# Nanobody variants against an ArnR1-like winged helix protein

The target is an archaeal ArnR1-like winged helix-turn-helix domain-containing protein.

Target sequence: MAKKRERLEVIFDILSAIRDEHNNIRPTRLLYRSNLSPQMFKEYTQELVEKGFVEKKELTDGNKSFTLTKKGFEFLEKYQVIIGFIHDFGL

Starting nanobody, numbered sequentially rather than by an antibody scheme: QVQLQESGGGLVQAGGSLRLSCAASGRVSRIFNSGWYRQAPGKEREFVATISIFGSTNYADSVKGRFTISRDNAKNTVYLQMNSLKPEDTAVYYCAASTRFSGRGGLRRPYLYDYWGQGTQVTVSS

None of these binders has been made or assayed, so all structures and binding effects are predictions.

## CDR3 and the target's helices

Trial 1. The starting nanobody is the first running best, and its CDR3 residue G103 only grazes target F12, D13 and S16. What does the replacement G103F do?

Result: Predicted affinity is about the same, so glycine stays. The new ring lies against target E9, F12, D13 and Y79. Those contacts may be offset by the loss of glycine's backbone freedom, a reminder that touching more of the target is not always a gain.

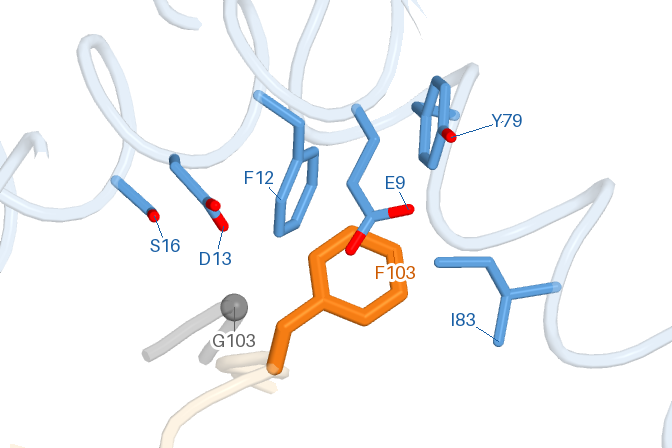
G103F near target E9, F12, D13, S16 and Y79, with the old side chain gray, the new one orange and target residues blue. Throughout, dashed lines are the polar contacts of just the one model drawn; the text goes by what most predictions agree on, which may be fewer bonds.

Trial 2. Binder T99, in CDR3, makes a backbone hydrogen bond to target Q80. How does T99Q fare?

Result: The replacement leaves predicted affinity essentially unchanged and is not kept. The bond survives, probably because it does not depend on the side chain. Elsewhere, binder R104 meets target R5 and binder G106 forms a backbone hydrogen bond to target R33. Against that, binder R108 nears the like charge of R33, and binder F32 loses touch with target Q80.

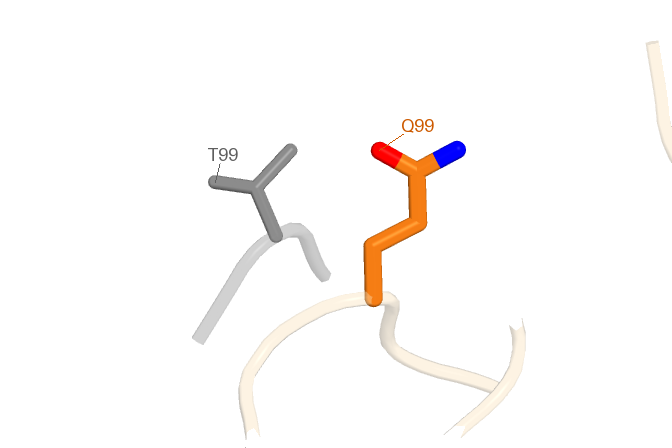
T99Q, with no target residue near enough to be drawn.

## Hydrophobic and aromatic contacts across the loops

Trial 3. In CDR2, binder I53 rests against target H87. What follows from I53F?

Result: Predicted affinity is lower, and isoleucine is retained. The variant cannot be placed reliably on the target, so its contacts are unknown. A rigid ring may fit poorly where the smaller, branched side chain sits.

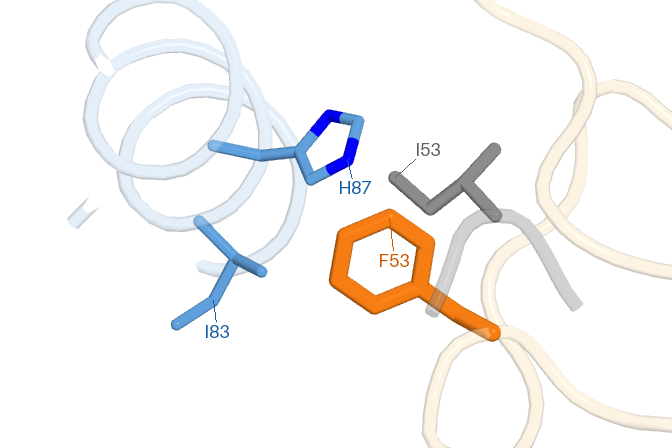
I53F beside target I83 and H87.

Trial 4. Binder F32, in CDR1, lies across Q80, I83 and G84 on a target helix. What is the effect of F32T?

Result: This replacement is expected to reduce affinity and is dropped. No dependable bound structure emerges. Target G84 has no side chain and probably leaves a flat patch that a ring can cover but a short threonine cannot.

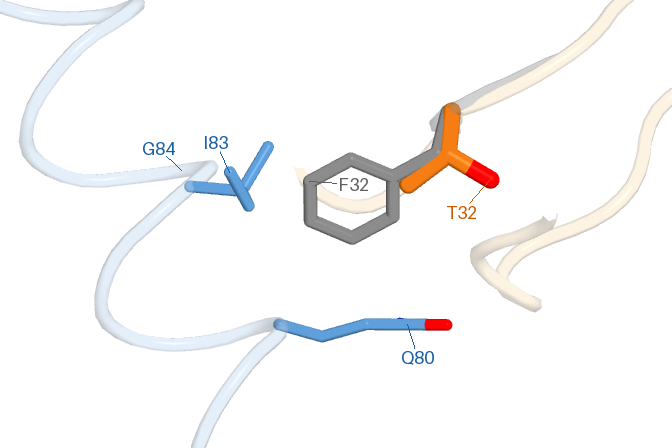
F32T overlaid on the earlier design's pose, with target Q80, I83 and G84.

Trial 5. Binder Y111, in CDR3, hydrogen-bonds to the backbone of target R19 and H22 and leans on H22. How does Y111E compare?

Result: Tyrosine stays, because predicted affinity is lower with glutamate. The variant's position on the target is uncertain. Glutamate lacks both the ring and the hydroxyl donor, and its charge may be unwelcome near target D20 and E21.

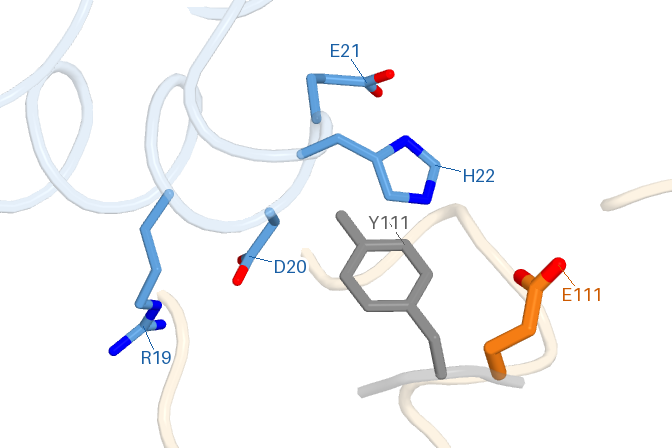
Y111E with target R19, D20, E21 and H22.

## CDR3 beside target R19 and D20

Trial 6. Binder R100 presses against target R19, bringing their positive charges close. What happens with R100N?

Result: There is no clear change in predicted affinity, and arginine remains. N100 still touches target R19, now without the like charge. This suggests that the repulsion is mild, or that arginine gives back about as much as it costs.

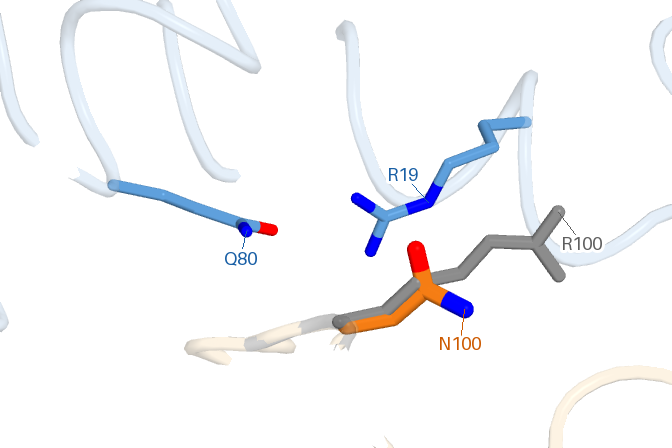
R100N near target R19 and Q80.

Trial 7. Binder L112 sits against target D20. What does L112H do?

Result: Predicted affinity holds roughly level, so leucine is kept. Histidine preserves the contact and adds a hydrogen bond to the backbone of target D20. Salt bridges also appear from binder R30 to target D88 and from binder R100 to target D20. The contacts do not explain why these additions bring no benefit.

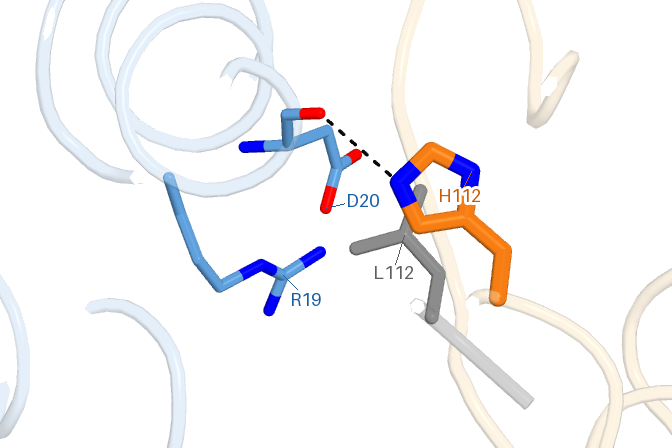
L112H beside target R19 and D20.

Trial 8. Binder L107 makes only glancing contact with target D20. How does L107K fare?

Result: Affinity is expected to stay about the same, and the running best stands. Lysine forms a salt bridge with target D20 but also approaches target R19. With opposite charges side by side on the target, attraction and repulsion may cancel.

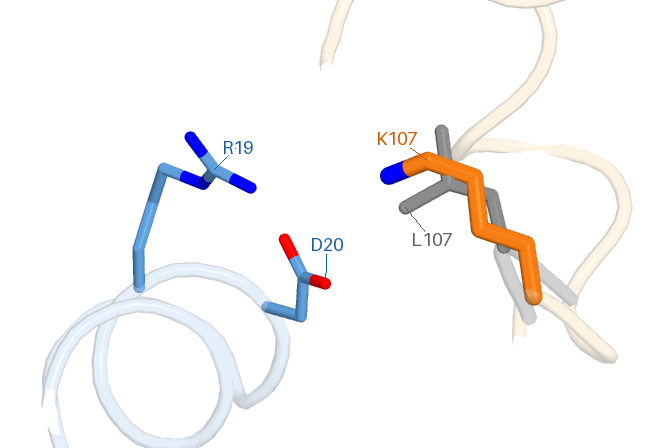
L107K with target R19 and D20.

## CDR1 and CDR2 along the helix bearing target I83

Trial 9. Binder F32 covers target Q80, I83 and G84. What follows from F32D?

Result: Predicted affinity is lower, and the replacement is set aside. As with threonine, no trustworthy bound arrangement is found. Aspartate gives up the ring's broad surface, and burying its charge beside target I83 would probably be costly.

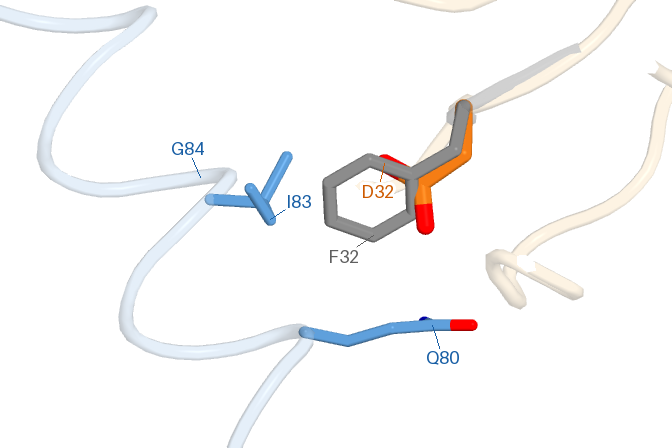
F32D overlaid on the earlier design's pose, with target Q80, I83 and G84.

Trial 10. Binder F32 still lies over target Q80, I83 and G84. What follows from F32Y?

Result: Predicted affinity is higher, and this variant becomes the running best. Tyrosine keeps the ring's contacts and adds a hydrogen bond to the backbone of target Q80. Nearby, binder R30 now touches target G84 and forms a salt bridge with target D88. The gain plausibly comes from adding polar interactions while preserving aromatic coverage.

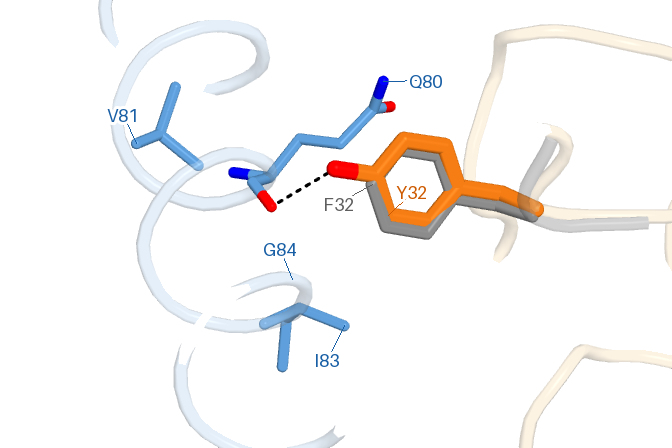
F32Y with target Q80, V81, I83 and G84.

Trial 11. With Y32 in place, binder F54 in CDR2 contacts target I83, I86 and H87. What is the effect of F54L?

Result: The replacement is expected to enhance affinity and is carried forward. Of those target residues, leucine touches only I83. Binder R104 also loses contact with target D13, and binder Y111 loses its hydrogen bond to the backbone of target R19. These losses do not account for the gain, though a smaller hydrophobic side chain may settle more easily against the helix.

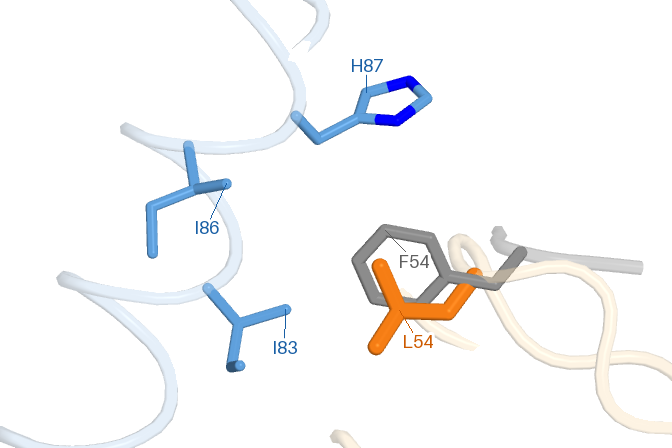
F54L beside target I83, I86 and H87.

## CDR3 around target F12 and D20

Trial 12. In the running best, now F32Y + F54L, binder S102 hydrogen-bonds to target D20. How does S102I compare?

Result: With isoleucine, predicted affinity is higher, so it joins the running best. The hydrogen bond is gone, and I102 merely brushes target F12. Binder L54 now reaches target I86 and H87, while binder R109 trades a like-charge neighbor, target R29, for target R33. Binder Y32 loses contact with target G84, and binder F101 its backbone hydrogen bond to target R19. The benefit may lie in how the loops settle, since isoleucine itself touches so little.

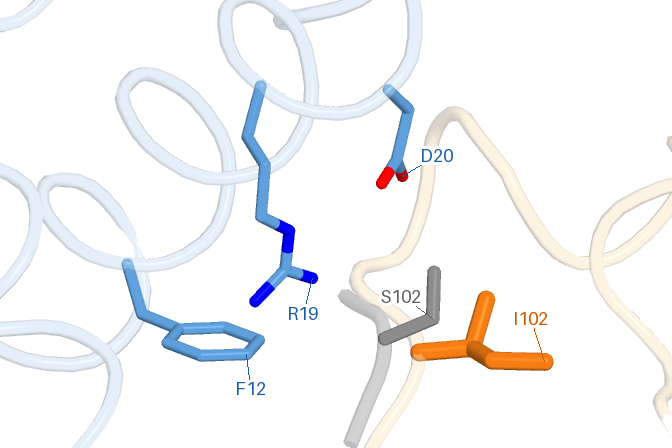
S102I near target F12, R19 and D20.

Trial 13. Binder L112 still rests on target D20. What does L112H do in the F32Y + F54L + S102I background?

Result: Predicted affinity is far lower, and leucine stays. Histidine touches target D20 without the hydrogen bond seen in trial 7, and binder Y111 loses a hydrogen bond to target E21. These changes hardly explain so large a drop. The same replacement is neutral in the starting nanobody, so its effect appears to depend on the rest of the binder.

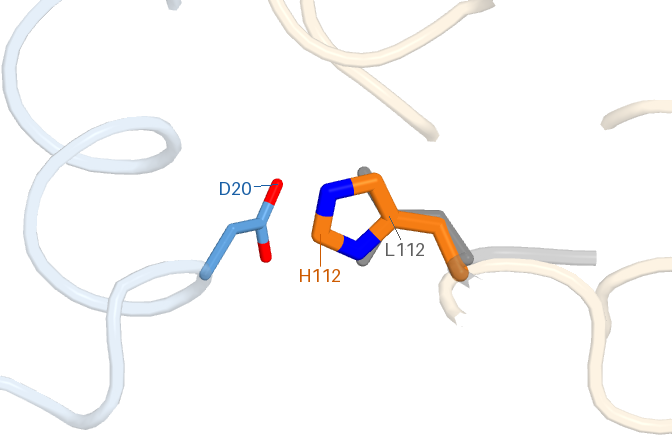
L112H next to target D20.

Trial 14. Binder G103 lightly skims target F12, D13 and S16. What happens with G103Y?

Result: Tyrosine is expected to reduce affinity, so glycine remains. The ring meets target F12, D13, S16, A17 and R33. However, binder F101 no longer rests against target Q80, and binder R104 loses a backbone hydrogen bond to target D13. A ring here may gain contacts at the expense of the loop's fit, breaking even in trial 1 and falling short in this background.

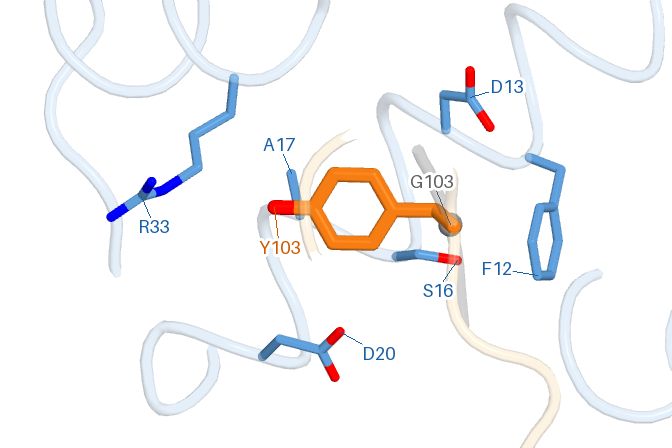
G103Y among target F12, D13, S16, A17, D20 and R33.

Trial 15. Binder F101 nestles among target F12, Y79, Q80 and I83, with a backbone hydrogen bond to Q80. How does F101I fare?

Result: Predicted affinity is lower, and phenylalanine is retained. Isoleucine keeps the same neighbors and the backbone bond, although binder Y111 loses its hydrogen bond to target E21. The larger ring probably fills the space beside the target's aromatic F12 and Y79 more completely.

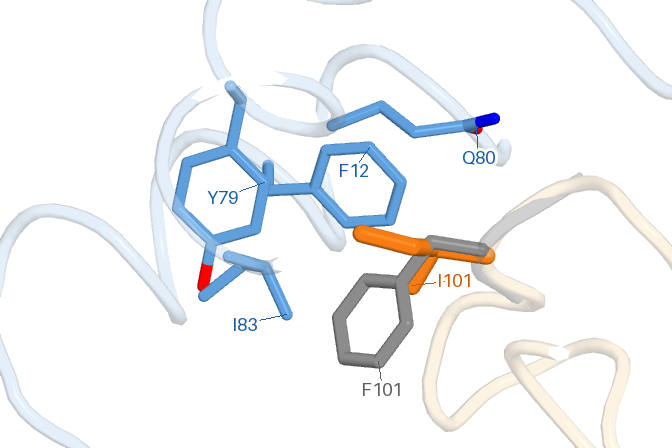
F101I with target F12, Y79, Q80 and I83.

Trial 16. Binder I102 has only a faint contact with target F12. What is the effect of I102F?

Result: This replacement is expected to reduce affinity and is not adopted. Phenylalanine is just as marginally in touch with target F12, so the contacts offer no explanation. Since isoleucine outranks both serine and phenylalanine, its branched shape may matter more than hydrophobicity alone.

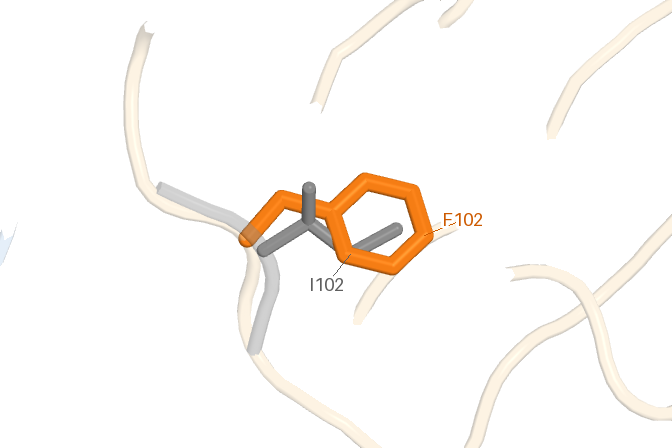
I102F, with no target residue close enough to appear.

## CDR1 at target Q80 and I83

Trial 17. In the running best, binder Y32 lies against target Q80 and I83. What does Y32L do?

Result: With leucine, predicted affinity is far lower, so tyrosine stays. L32 touches target Q80 but not I83. Binder R30 loses both its contact with target G84 and its salt bridge to target D88, and binder F101 stops leaning on target Q80. The ring seems to support its neighbors in a way that an aliphatic side chain does not.

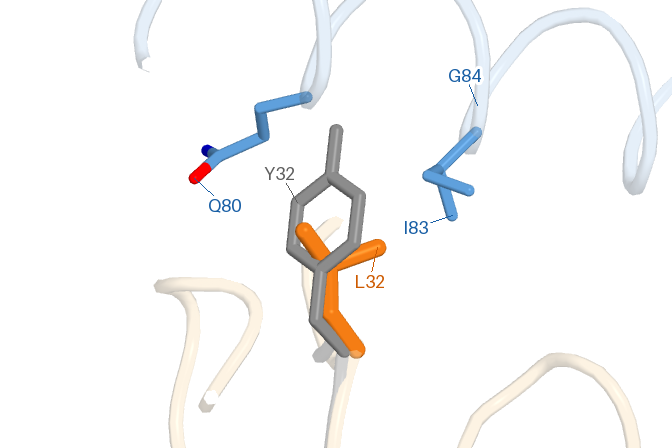
Y32L near target Q80, I83 and G84.

## The whole interface

The best design overall is F32Y + F54L + S102I. Its predicted affinity is far higher than that of the starting nanobody, and its interface is modelled with moderate confidence.

Final sequence: QVQLQESGGGLVQAGGSLRLSCAASGRVSRIYNSGWYRQAPGKEREFVATISILGSTNYADSVKGRFTISRDNAKNTVYLQMNSLKPEDTAVYYCAASTRFIGRGGLRRPYLYDYWGQGTQVTVSS

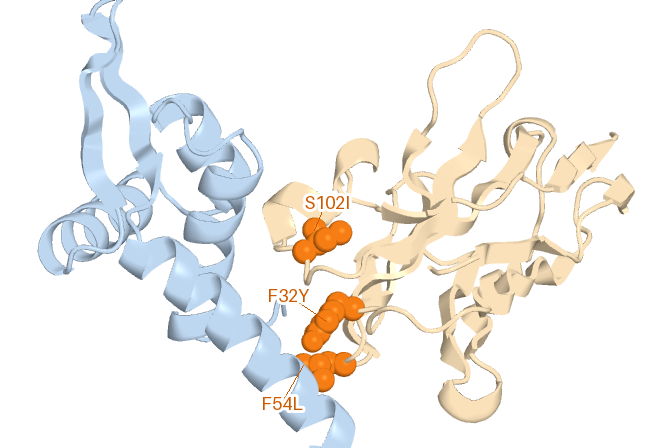
The final complex, with the target pale blue, the binder pale orange and side chains that differ from the start as orange spheres.

The predictions favor a binder that covers the target helix from Y79 to D88 with well-fitted aromatic and hydrophobic side chains. Binder position 32 calls for a ring over target Q80 and I83: tyrosine ranks above phenylalanine, while threonine, aspartate and leucine all lose ground. At binder position 101, phenylalanine is preferred to isoleucine beside target F12 and Y79. In CDR2, the aliphatic I53 and L54 each suit the surface around target H87 better than phenylalanine does. Binder R30 borders this patch with a salt bridge to target D88, though no trial isolates its contribution.

Elsewhere in the binder's CDR3, the predictions favor isoleucine at 102, glycine left in place at 103, tyrosine at 111 near target E21, and leucine at 112 against target D20. Positions 99, 100 and 107 tolerate the replacements tried in the starting nanobody without benefiting from them. The things to avoid are acidic side chains in place of the rings at 32 and 111, added rings at 102 or 103, and histidine at 112 once the favored replacements are present.